# Reading a minibinder interface on a Ferrovum Rpn-family protein

The starting design was a 71-residue minibinder that laid its first strand alongside a strand of its target. That target was an Rpn family recombination-promoting nuclease/putative transposase from Ferrovum, possibly just one domain of it. All structures here were computed, and each effect on binding came from calculation, not experiment.

Target sequence: MLIEFQSTVDKYMALRMMVYMGLLYQDLIKQGMVLSDGRLPPVLPIVLYNGSQRWTAVTDVFDLIPSVPGLVEQFKPRAKYLLVDENAYTESELSSLKNMVAAVFRIEHPADPETIQVLLRLLEEWLVDRPDLRRMIARWIRATLMRKP

Starting binder: DDDDFAFAALLAIPSFRAFFEEGNDDAFAVMLFFFSGKPYAALADEKKGELSVYEIDDNGRLIFLHRLKLH

Computed backbone of the complex, before any changes:
């Protein structure tokens, strides 16, 4: 009997995400999806987790590798991912976030000031107890508006 | 700063939720980026050994672009 769906926290997830990021960047180069100045587009690596156990794996490759004195330590890689643990949120919070982000994605042109203010007021109300998440979403809204050519 | 984008986009995109809820794994790797003013996602399926790249449309749906092997 093979237990294919037994959920475990992957101890080496940070390494896997670094490999995925490298493969994605190579593919973006092949597809010609590079910035006009030749630099790579910013990519945010995320692990979505909905398992019943607490996520105990480190989120940076740096923390998978022991500290050793000398040049090896100076060149030890850093590659972080963002953990999103769905068990940390209520169903109402998840529903509210999905509705808000879907509304922002429907903004194909610079949103009028009233629409932006409504989104920001909803953000403050829905996330008063989650200042880190509120900051993340506010930055995303701002970044989305600034990226529209 | 992509930190503000990642959480909201993934939790609020119904297609991501449906996609991940059909899998057997509890953890899914997603990479979000913007290019030419449009949002994209790359989703890793470790069991199939595939990395699939999508554009995210105005309704939050995933539009398949192409796929590569993780090996």
């Amino acid at each position: 009997m093979l237990i294919e769906f037994q959920s475990t926290v992957d101890k080496y997830m940070a390494l896997r995400m670094m490999v995925y990021m490298g493969l994605l960047y190579q593919d973006l180069i092949k597809q010609g999806m590079v910035l006009s100045d030749g630099r790579l587009p910013p990519v945010l690596p995320i692990v979505l987790y909905n398992g019943s156990q607490r996520w105990t794996a480190v989120t940076d490759v740096f923390d998978l590798i022991p500290s050793v004195p000398g040049l090896v330590e100076q060149f030890k890689p850093r590659a972080k991912y963002l953990l999103v643990d769905e068990n940390a949120y209520t169903e109402s919070e998840l529903s509210s976030l999905k509705n808000m982000v879907a509304a922002v994605f429907r903004i194909e042109h610079p949103a009028d000031p009233e629409t932006i203010q409504v989104l920001l007021r909803l953000l403050e109300e829905w996330l008063v107890d989650r200042p880190d998440l509120r900051r993340m979403i506010a930055r995303w809204i701002r970044a989305t508006l600034m990226r529209k050519p | 700063d992509d930190d503000d984008f990642a959480f909201a986009a993934l939790l609020a995109i119904p297609s991501f939720r449906a996609f991940f809820e059909e899998g057997n794994d509890d953890a899914f790797a997603v990479m979000l980026f913007f290019f030419s003013g449009k949002p994209y996602a790359a989703l890793a399926d470790e069991k199939k050994g595939e990395l699939s790249v999508y554009e995210i449309d105005d309704n939050g749906r995933l539009i398949f672009l192409h796929r590569l092997k993780l090996h």

Binder Phe28, Val30 and Leu32 made backbone hydrogen bonds with target Leu48, Ile46 and Leu44, respectively. Binder Met31 and Phe33 reached toward the target helix bearing Tyr20 and Leu24, while the binder's first helix lay against hydrophobic target residues including Val101, Ile137 and Trp140. Each candidate was built from, and compared with, the best design so far, called the reference.

## 1. I13A, L51I and L68E

Binder Ile13, in a loop, had touched target Phe105, while strand residues Leu51 and Leu68 had touched target Leu24 and Asp27. Carrying these substitutions, the candidate was predicted to be a weaker binder than the reference, and it was set aside.

Ala13 held no steady contact, and Ile51 moved to target Leu23. Glu68 formed a salt bridge with target Lys30 but also sat near Asp27. Repulsion between the acids may have contributed, although no substitution was tested alone.

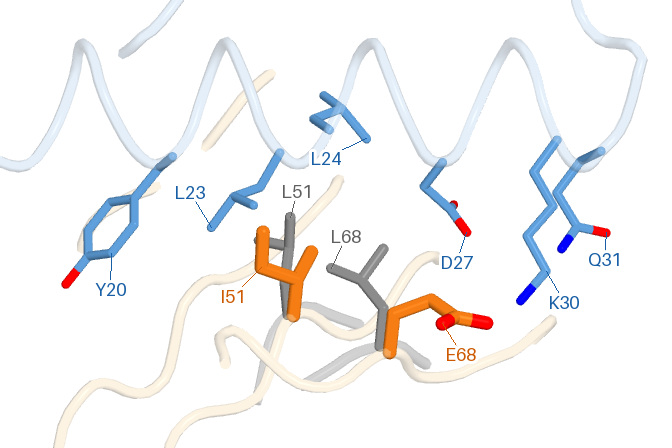
L68E and L51I near target Leu23, Leu24, Asp27 and Lys30, with old side chains gray, new ones orange and target residues blue. Each close-up shows one of several predicted models, with close polar atoms joined by dashes; a bond that most other predictions lack is treated as absent in the text.

## 2. D1S, D2S and A8L

At the binder's N-terminus, Asp1 had grazed target Arg139 and Asp2 had formed a salt bridge with Arg147. Ala8, in the first helix, had touched target Ile137. With this trio, predicted binding came out tighter than for the reference, and the candidate became the new reference.

None of the new side chains held a steady contact. The binder shifted, bringing its Phe5 onto target Pro42 and Val43. The salt bridge seemed dispensable, but the contacts did not reveal which substitution helped.

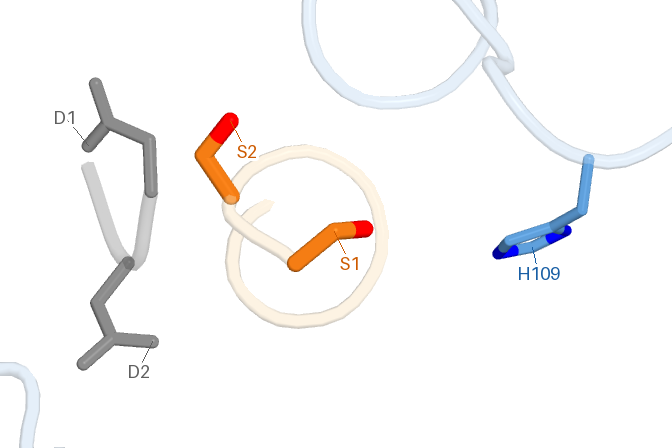
D2S and D1S near target His109, with the old binder laid onto the new pose.

## 3. A6S, L10V and L32R

First-helix residues Ala6 and Leu10 had rested on target Val104 and Leu119. Binder Leu32 had paired with the backbone of target Leu44 and packed against Ile46. These substitutions were expected to make binding far looser, and they were dropped.

The candidate could not be placed on the target with confidence, so its contacts were unknown. Arginine would plausibly sit poorly against hydrophobic Ile46, but the helix changes could also have mattered.

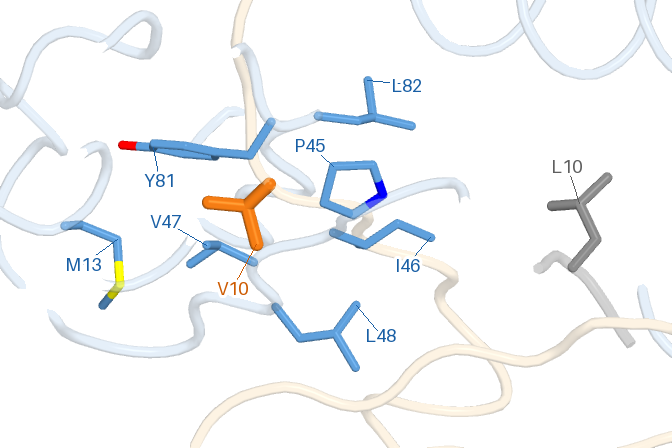
L10V near target Ile46, Leu48 and Leu82, with the variant laid onto the earlier design's pose.

## 4. V30A, M31V and Y40L

On the binder's pairing strand, Val30 had packed against target Leu48, and Met31 against Tyr20, Met21, Leu24, Val43 and Pro45. Tyr40, on the next strand, had touched target Met33. The predicted effect on binding was detrimental, so the reference stayed.

Ala30 kept its backbone bond but lost target Leu48. Val31 no longer reached target Tyr20 or Met21, and Leu40 only brushed Met33. The pose shifted, and the smaller side chains probably left this hydrophobic surface underfilled.

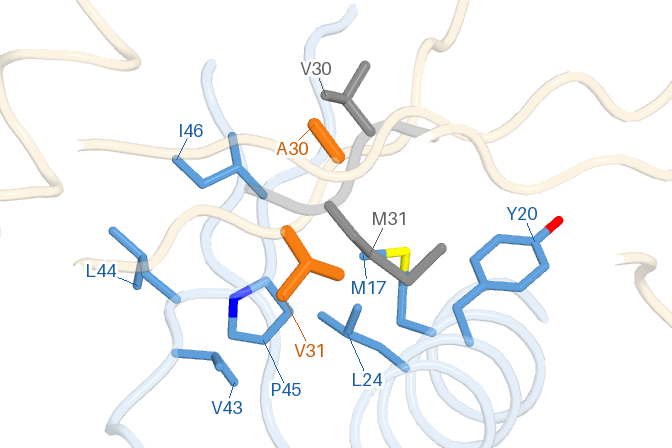
M31V and V30A beside target Tyr20, Leu24, Val43, Pro45 and Ile46.

## 5. P14R, F35Y and L70V

Binder Pro14, in the second helix, had lacked a steady partner. Phe35, on the pairing strand, had touched target Met33 and Val34, and Leu70, near the C-terminus, had touched target Tyr20. With these substitutions the candidate was predicted to be a weaker binder than the reference, and it was not kept.

In a shifted pose, Arg14 reached target Val101 and Phe105, Tyr35 added a hydrogen bond to the backbone of target Gly32, and Val70 traded Tyr20 for Leu23. Placing a charge against hydrophobic residues, or leaving Tyr20, may have outweighed the new bond.

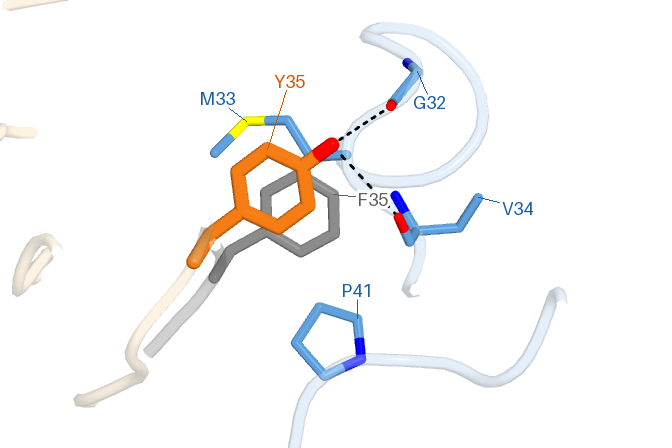
F35Y near target Gly32, Met33 and Val34, with the old binder laid onto the new pose.

## 6. F5Y, I13L and D58F

Binder Phe5 had lain on target Pro42, Val43 and Leu44, and Ile13 on target Trp126. Loop residue Asp58 had held no steady contact. The combination was about level with the reference in predicted binding, and the reference stayed.

After a shift in pose, Tyr5 only grazed target Trp140, Leu13 had no steady partner, and Phe58 skimmed target Phe105 and Arg106. The lost packing may have been of little value, or offset by other changes.

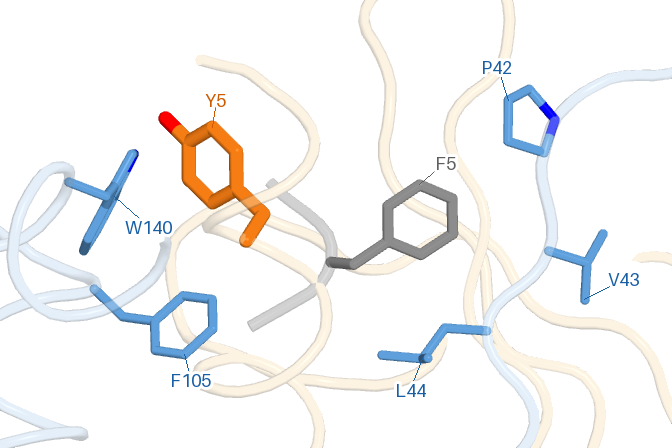
F5Y with target Pro42, Val43, Leu44 and Trp140.

## 7. I13D

Binder Ile13, between the first two helices, had packed on target Trp126. I13D was predicted to loosen binding relative to the reference, and it was rejected.

Asp13 found no steady partner, and the binder moved, taking Phe5 off target Pro42, Val43 and Leu44. The preceding candidate had lost similar contacts without a net cost. A likelier explanation was the charge, since a carboxylate is costly to strip of water near a hydrophobic surface.

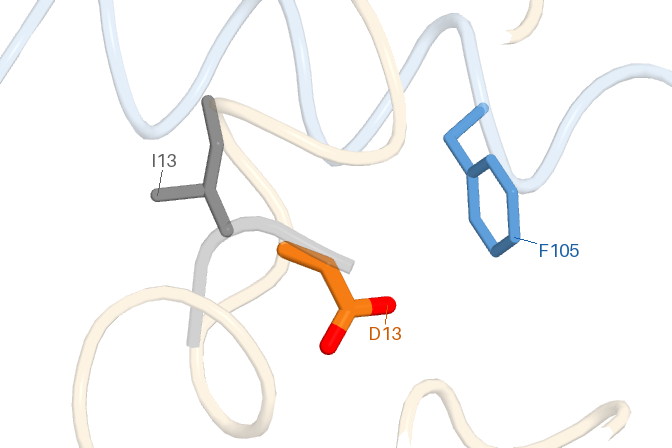
I13D near target Phe105, with the old binder laid onto the new pose.

## 8. D3F, L11F and E46K

In the binder's first helix, Asp3 had touched target Val104, and Leu11 had brushed Val118 and Leu122. Loop residue Glu46 had hydrogen-bonded to target Tyr20. The computed effect on binding was strongly detrimental, and the candidate was discarded.

The pose shifted, and neither new phenylalanine found a steady contact. Lys46 lost the hydrogen bond and lay beside the like-charged target Arg16. Repulsion and poorly fitting rings were both plausible causes.

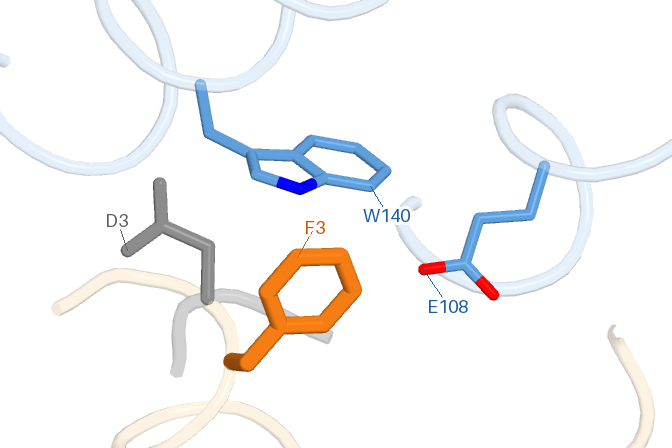
D3F near target Glu108 and Trp140, with the old binder laid onto the new pose.

## 9. A44P

Binder Ala44, on the second strand, had packed against target Tyr20. Carrying A44P, the candidate was predicted to be a stronger binder, and it became the reference.

Pro44 still lay on target Tyr20, but the pose changed. Binder Phe5 moved to target Trp126, Phe7 met Leu44, and Leu11 met Ile46. Proline restricts the backbone and its ring stacks well on aromatics, so either property may have helped. Here the predicted gain belonged to a single substitution.

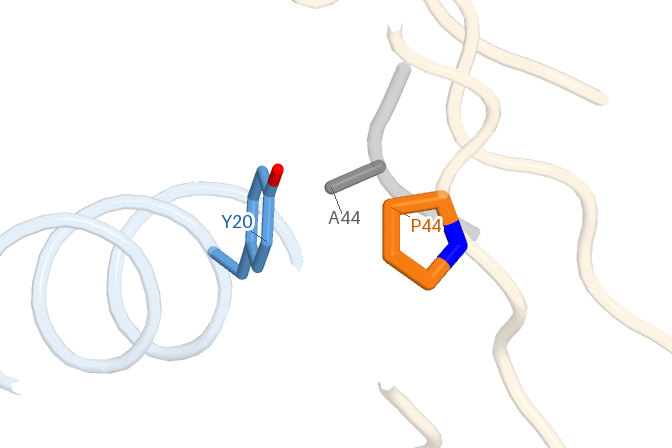
A44P against target Tyr20.

## 10. H66R

Binder His66, on the fourth strand, had hydrogen-bonded to target Asp27 and packed against it and Gln31. H66R registered as indistinguishable from the reference in modelled binding, and it was not adopted.

Arg66 kept both partners and formed a salt bridge with target Asp27. Exchanging a hydrogen bond for an ion pair may have gained little because water competes for both.

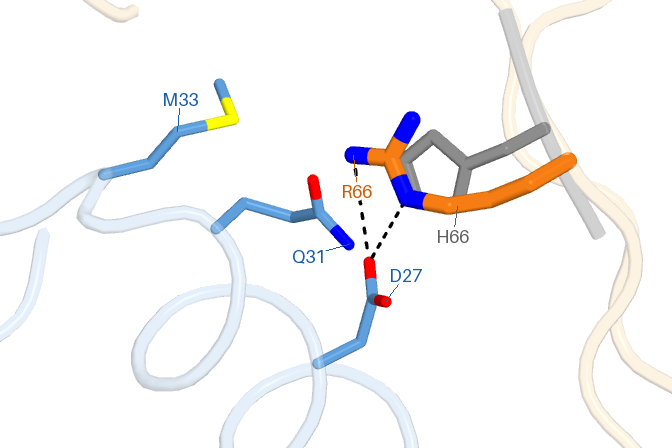
H66R beside target Asp27, Gln31 and Met33.

## 11. I13S

In the current reference, binder Ile13 had only skimmed target Met136, Ile137 and Trp140. I13S was expected to make binding neither tighter nor looser, so isoleucine stayed.

Ser13 touched target Trp140, while binder Ala12 lost that contact. Position 13 apparently did not need a large hydrophobic side chain. This fitted the idea that aspartate's charge had been the problem, although that test used an earlier reference.

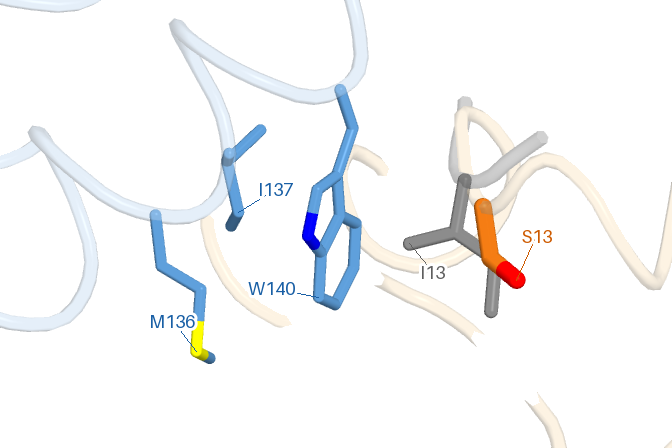
I13S near target Met136, Ile137 and Trp140.

## 12. L11F, A12Q and L68Y

Binder Leu11 had nestled among target Ile46, Leu48 and Val101, with Ala12 against Val104 and Trp140. Binder Leu68 had touched target Asp27. The predicted effect on binding was severely detrimental, and the reference stood.

The pose shifted, leaving Phe11 without a steady partner and Gln12 just brushing target Phe105. Tyr68 kept target Asp27 and added Leu23. The larger helix residues probably did not fit. L11F had now appeared in two large predicted losses, though never alone.

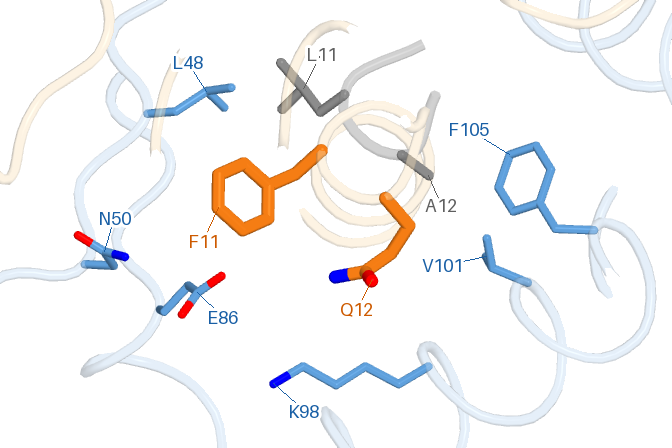
L11F and A12Q near target Leu48, Val101 and Phe105, with the old binder laid onto the new pose.

## 13. F28M

Binder Phe28, on the pairing strand, had both packed on target Leu48 and hydrogen-bonded to its backbone. With F28M, the candidate was predicted to be no different a binder from the reference, which was retained.

Met28 kept the backbone bond but lost the packing. This suggested that strand pairing mattered more here than the aromatic ring.

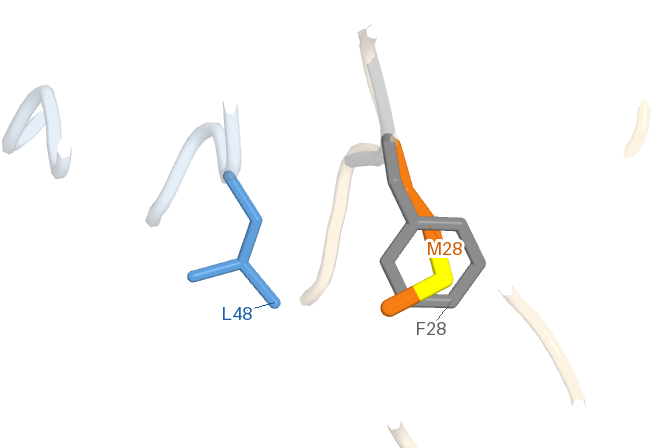
F28M beside target Leu48.

## 14. F7L

Binder Phe7, in the first helix, had rested on target Leu44. F7L emerged as indistinguishable from the reference in computed binding, and it was not carried forward.

Leu7 touched the same target residue. A medium-sized aliphatic side chain seemed to cover that spot as well as a ring did.

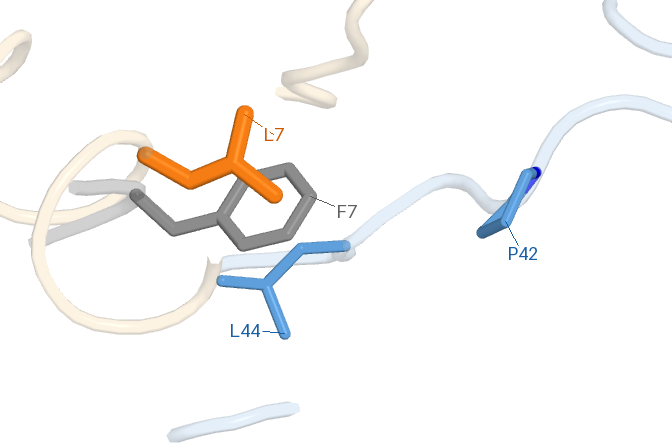
F7L near target Pro42 and Leu44.

## 15. F5Y, D57W and H66T

Binder Phe5 had packed on target Trp126, third-strand Asp57 had grazed Met136, and His66 had engaged Asp27 and Gln31. Together the substitutions were predicted to make a looser binder, so the reference stayed.

Tyr5 moved to target Met136, Trp57 only brushed Phe105, and Thr66 lost the hydrogen bond to Asp27. As the pose shifted, binder Ala12 and Pro14 left target Trp140. Threonine may have been too short to do what histidine and arginine had done, but its share of the loss was uncertain.

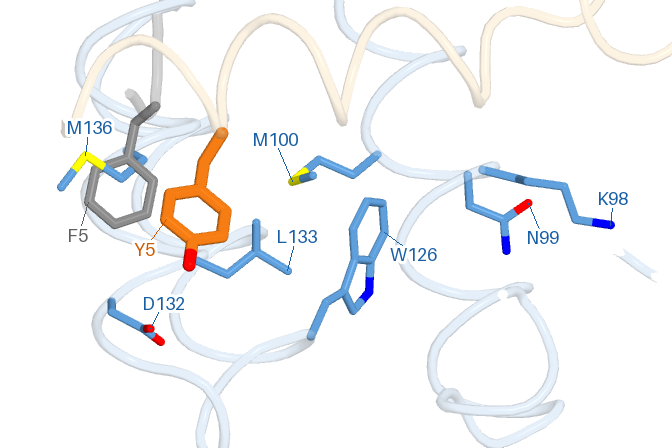
F5Y near target Trp126, Leu133 and Met136.

## 16. F35L

Binder Phe35 had packed against target Met33, Val34 and Pro41. The modelled effect of F35L on binding was neutral, and phenylalanine was kept.

The new leucine retained target Met33 and Val34 and exchanged Pro41 for the target's own Leu35. This loop appeared to accept either hydrophobic shape.

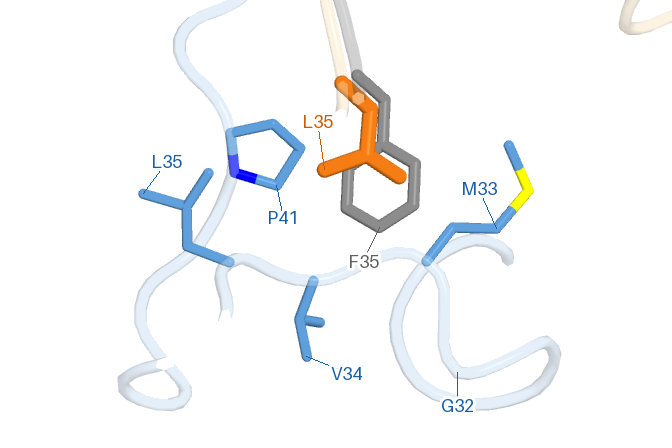
F35L against target Met33, Val34, Leu35 and Pro41.

## 17. L8A, F34V and P44A

Binder Leu8 had touched target Val101, Phe34 on the pairing strand had touched Arg130 and Leu133, and Pro44 had touched Tyr20. Carrying these substitutions, the candidate was expected to be a weaker binder, and it was set aside.

Both alanines kept their partners, but Val34 merely skimmed target Pro41 and Pro42. The pose shifted, and binder Leu11 lost target Ile46 and Leu48. The result agreed with proline's earlier predicted benefit, though the other shortened side chains could have contributed.

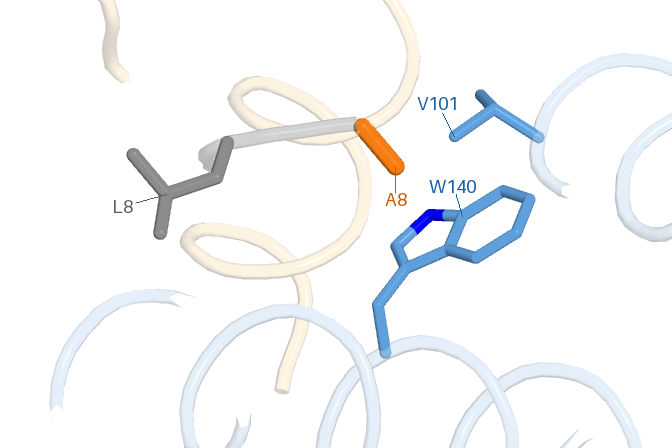
L8A near target Val101 and Trp140, with the old binder laid onto the new pose.

## 18. L8E, A12E and F28H

Binder Leu8 had lain on target Val101, Ala12 on Val104 and Trp140, and Phe28 on Leu48. With this set, predicted binding came out far looser than for the reference, and the candidate was rejected.

Neither glutamate held a steady contact, and binder Phe5, Phe7 and Leu11 lost partners as the pose shifted. His28 kept only its backbone bond, as methionine had without a predicted penalty. The likelier cause was therefore the pair of charges on the helix's hydrophobic face.

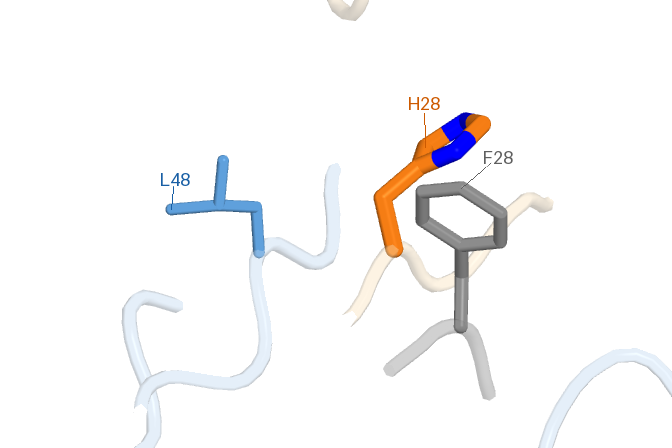
F28H beside target Leu48.

## What the target wanted from a binder

The best design carried D1S, D2S, A8L and A44P. It was predicted to bind better than the starting design, with a confidently modelled interface.

Final binder: SSDDFAFLALLAIPSFRAFFEEGNDDAFAVMLFFFSGKPYAALPDEKKGELSVYEIDDNGRLIFLHRLKLH

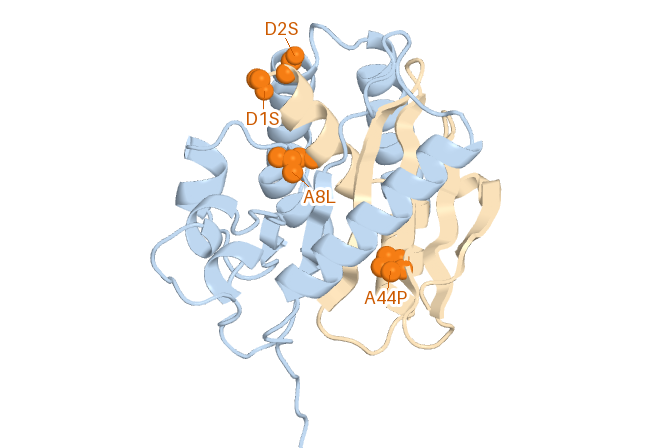
The whole final complex, with the target pale blue, the binder pale orange and side chains that differ from the start as orange spheres.

The predictions favored a binder strand whose positions 28, 30 and 32 paired with target Leu48, Ile46 and Leu44. Hydrophobic side chains along it, notably the long Met31 and the aromatic Phe33, covered the surface around target Leu24 and Val43. Proline at binder position 44, against target Tyr20, gave the only predicted gain traced to one substitution.

On the first helix, the predictions favored an uncharged, closely fitting face, with leucine at 8 and 11 near target Val101 and a small residue at 12 against Val104 and Trp140. Among polar contacts, they favored keeping Glu46 beside target Tyr20 and having histidine or arginine at 66 reach target Asp27. Leucine at 7 or 35, serine at 13 and methionine at 28 were each tolerated.

The clearest thing to avoid was aspartate at binder position 13. The predictions also disfavored acids at 8, 12 or 68, arginine at 32, lysine at 46, bulkier residues at 11 or 12, and shorter ones at 30, 31 or 34. Those warnings were less certain, because each came from substitutions made in combination.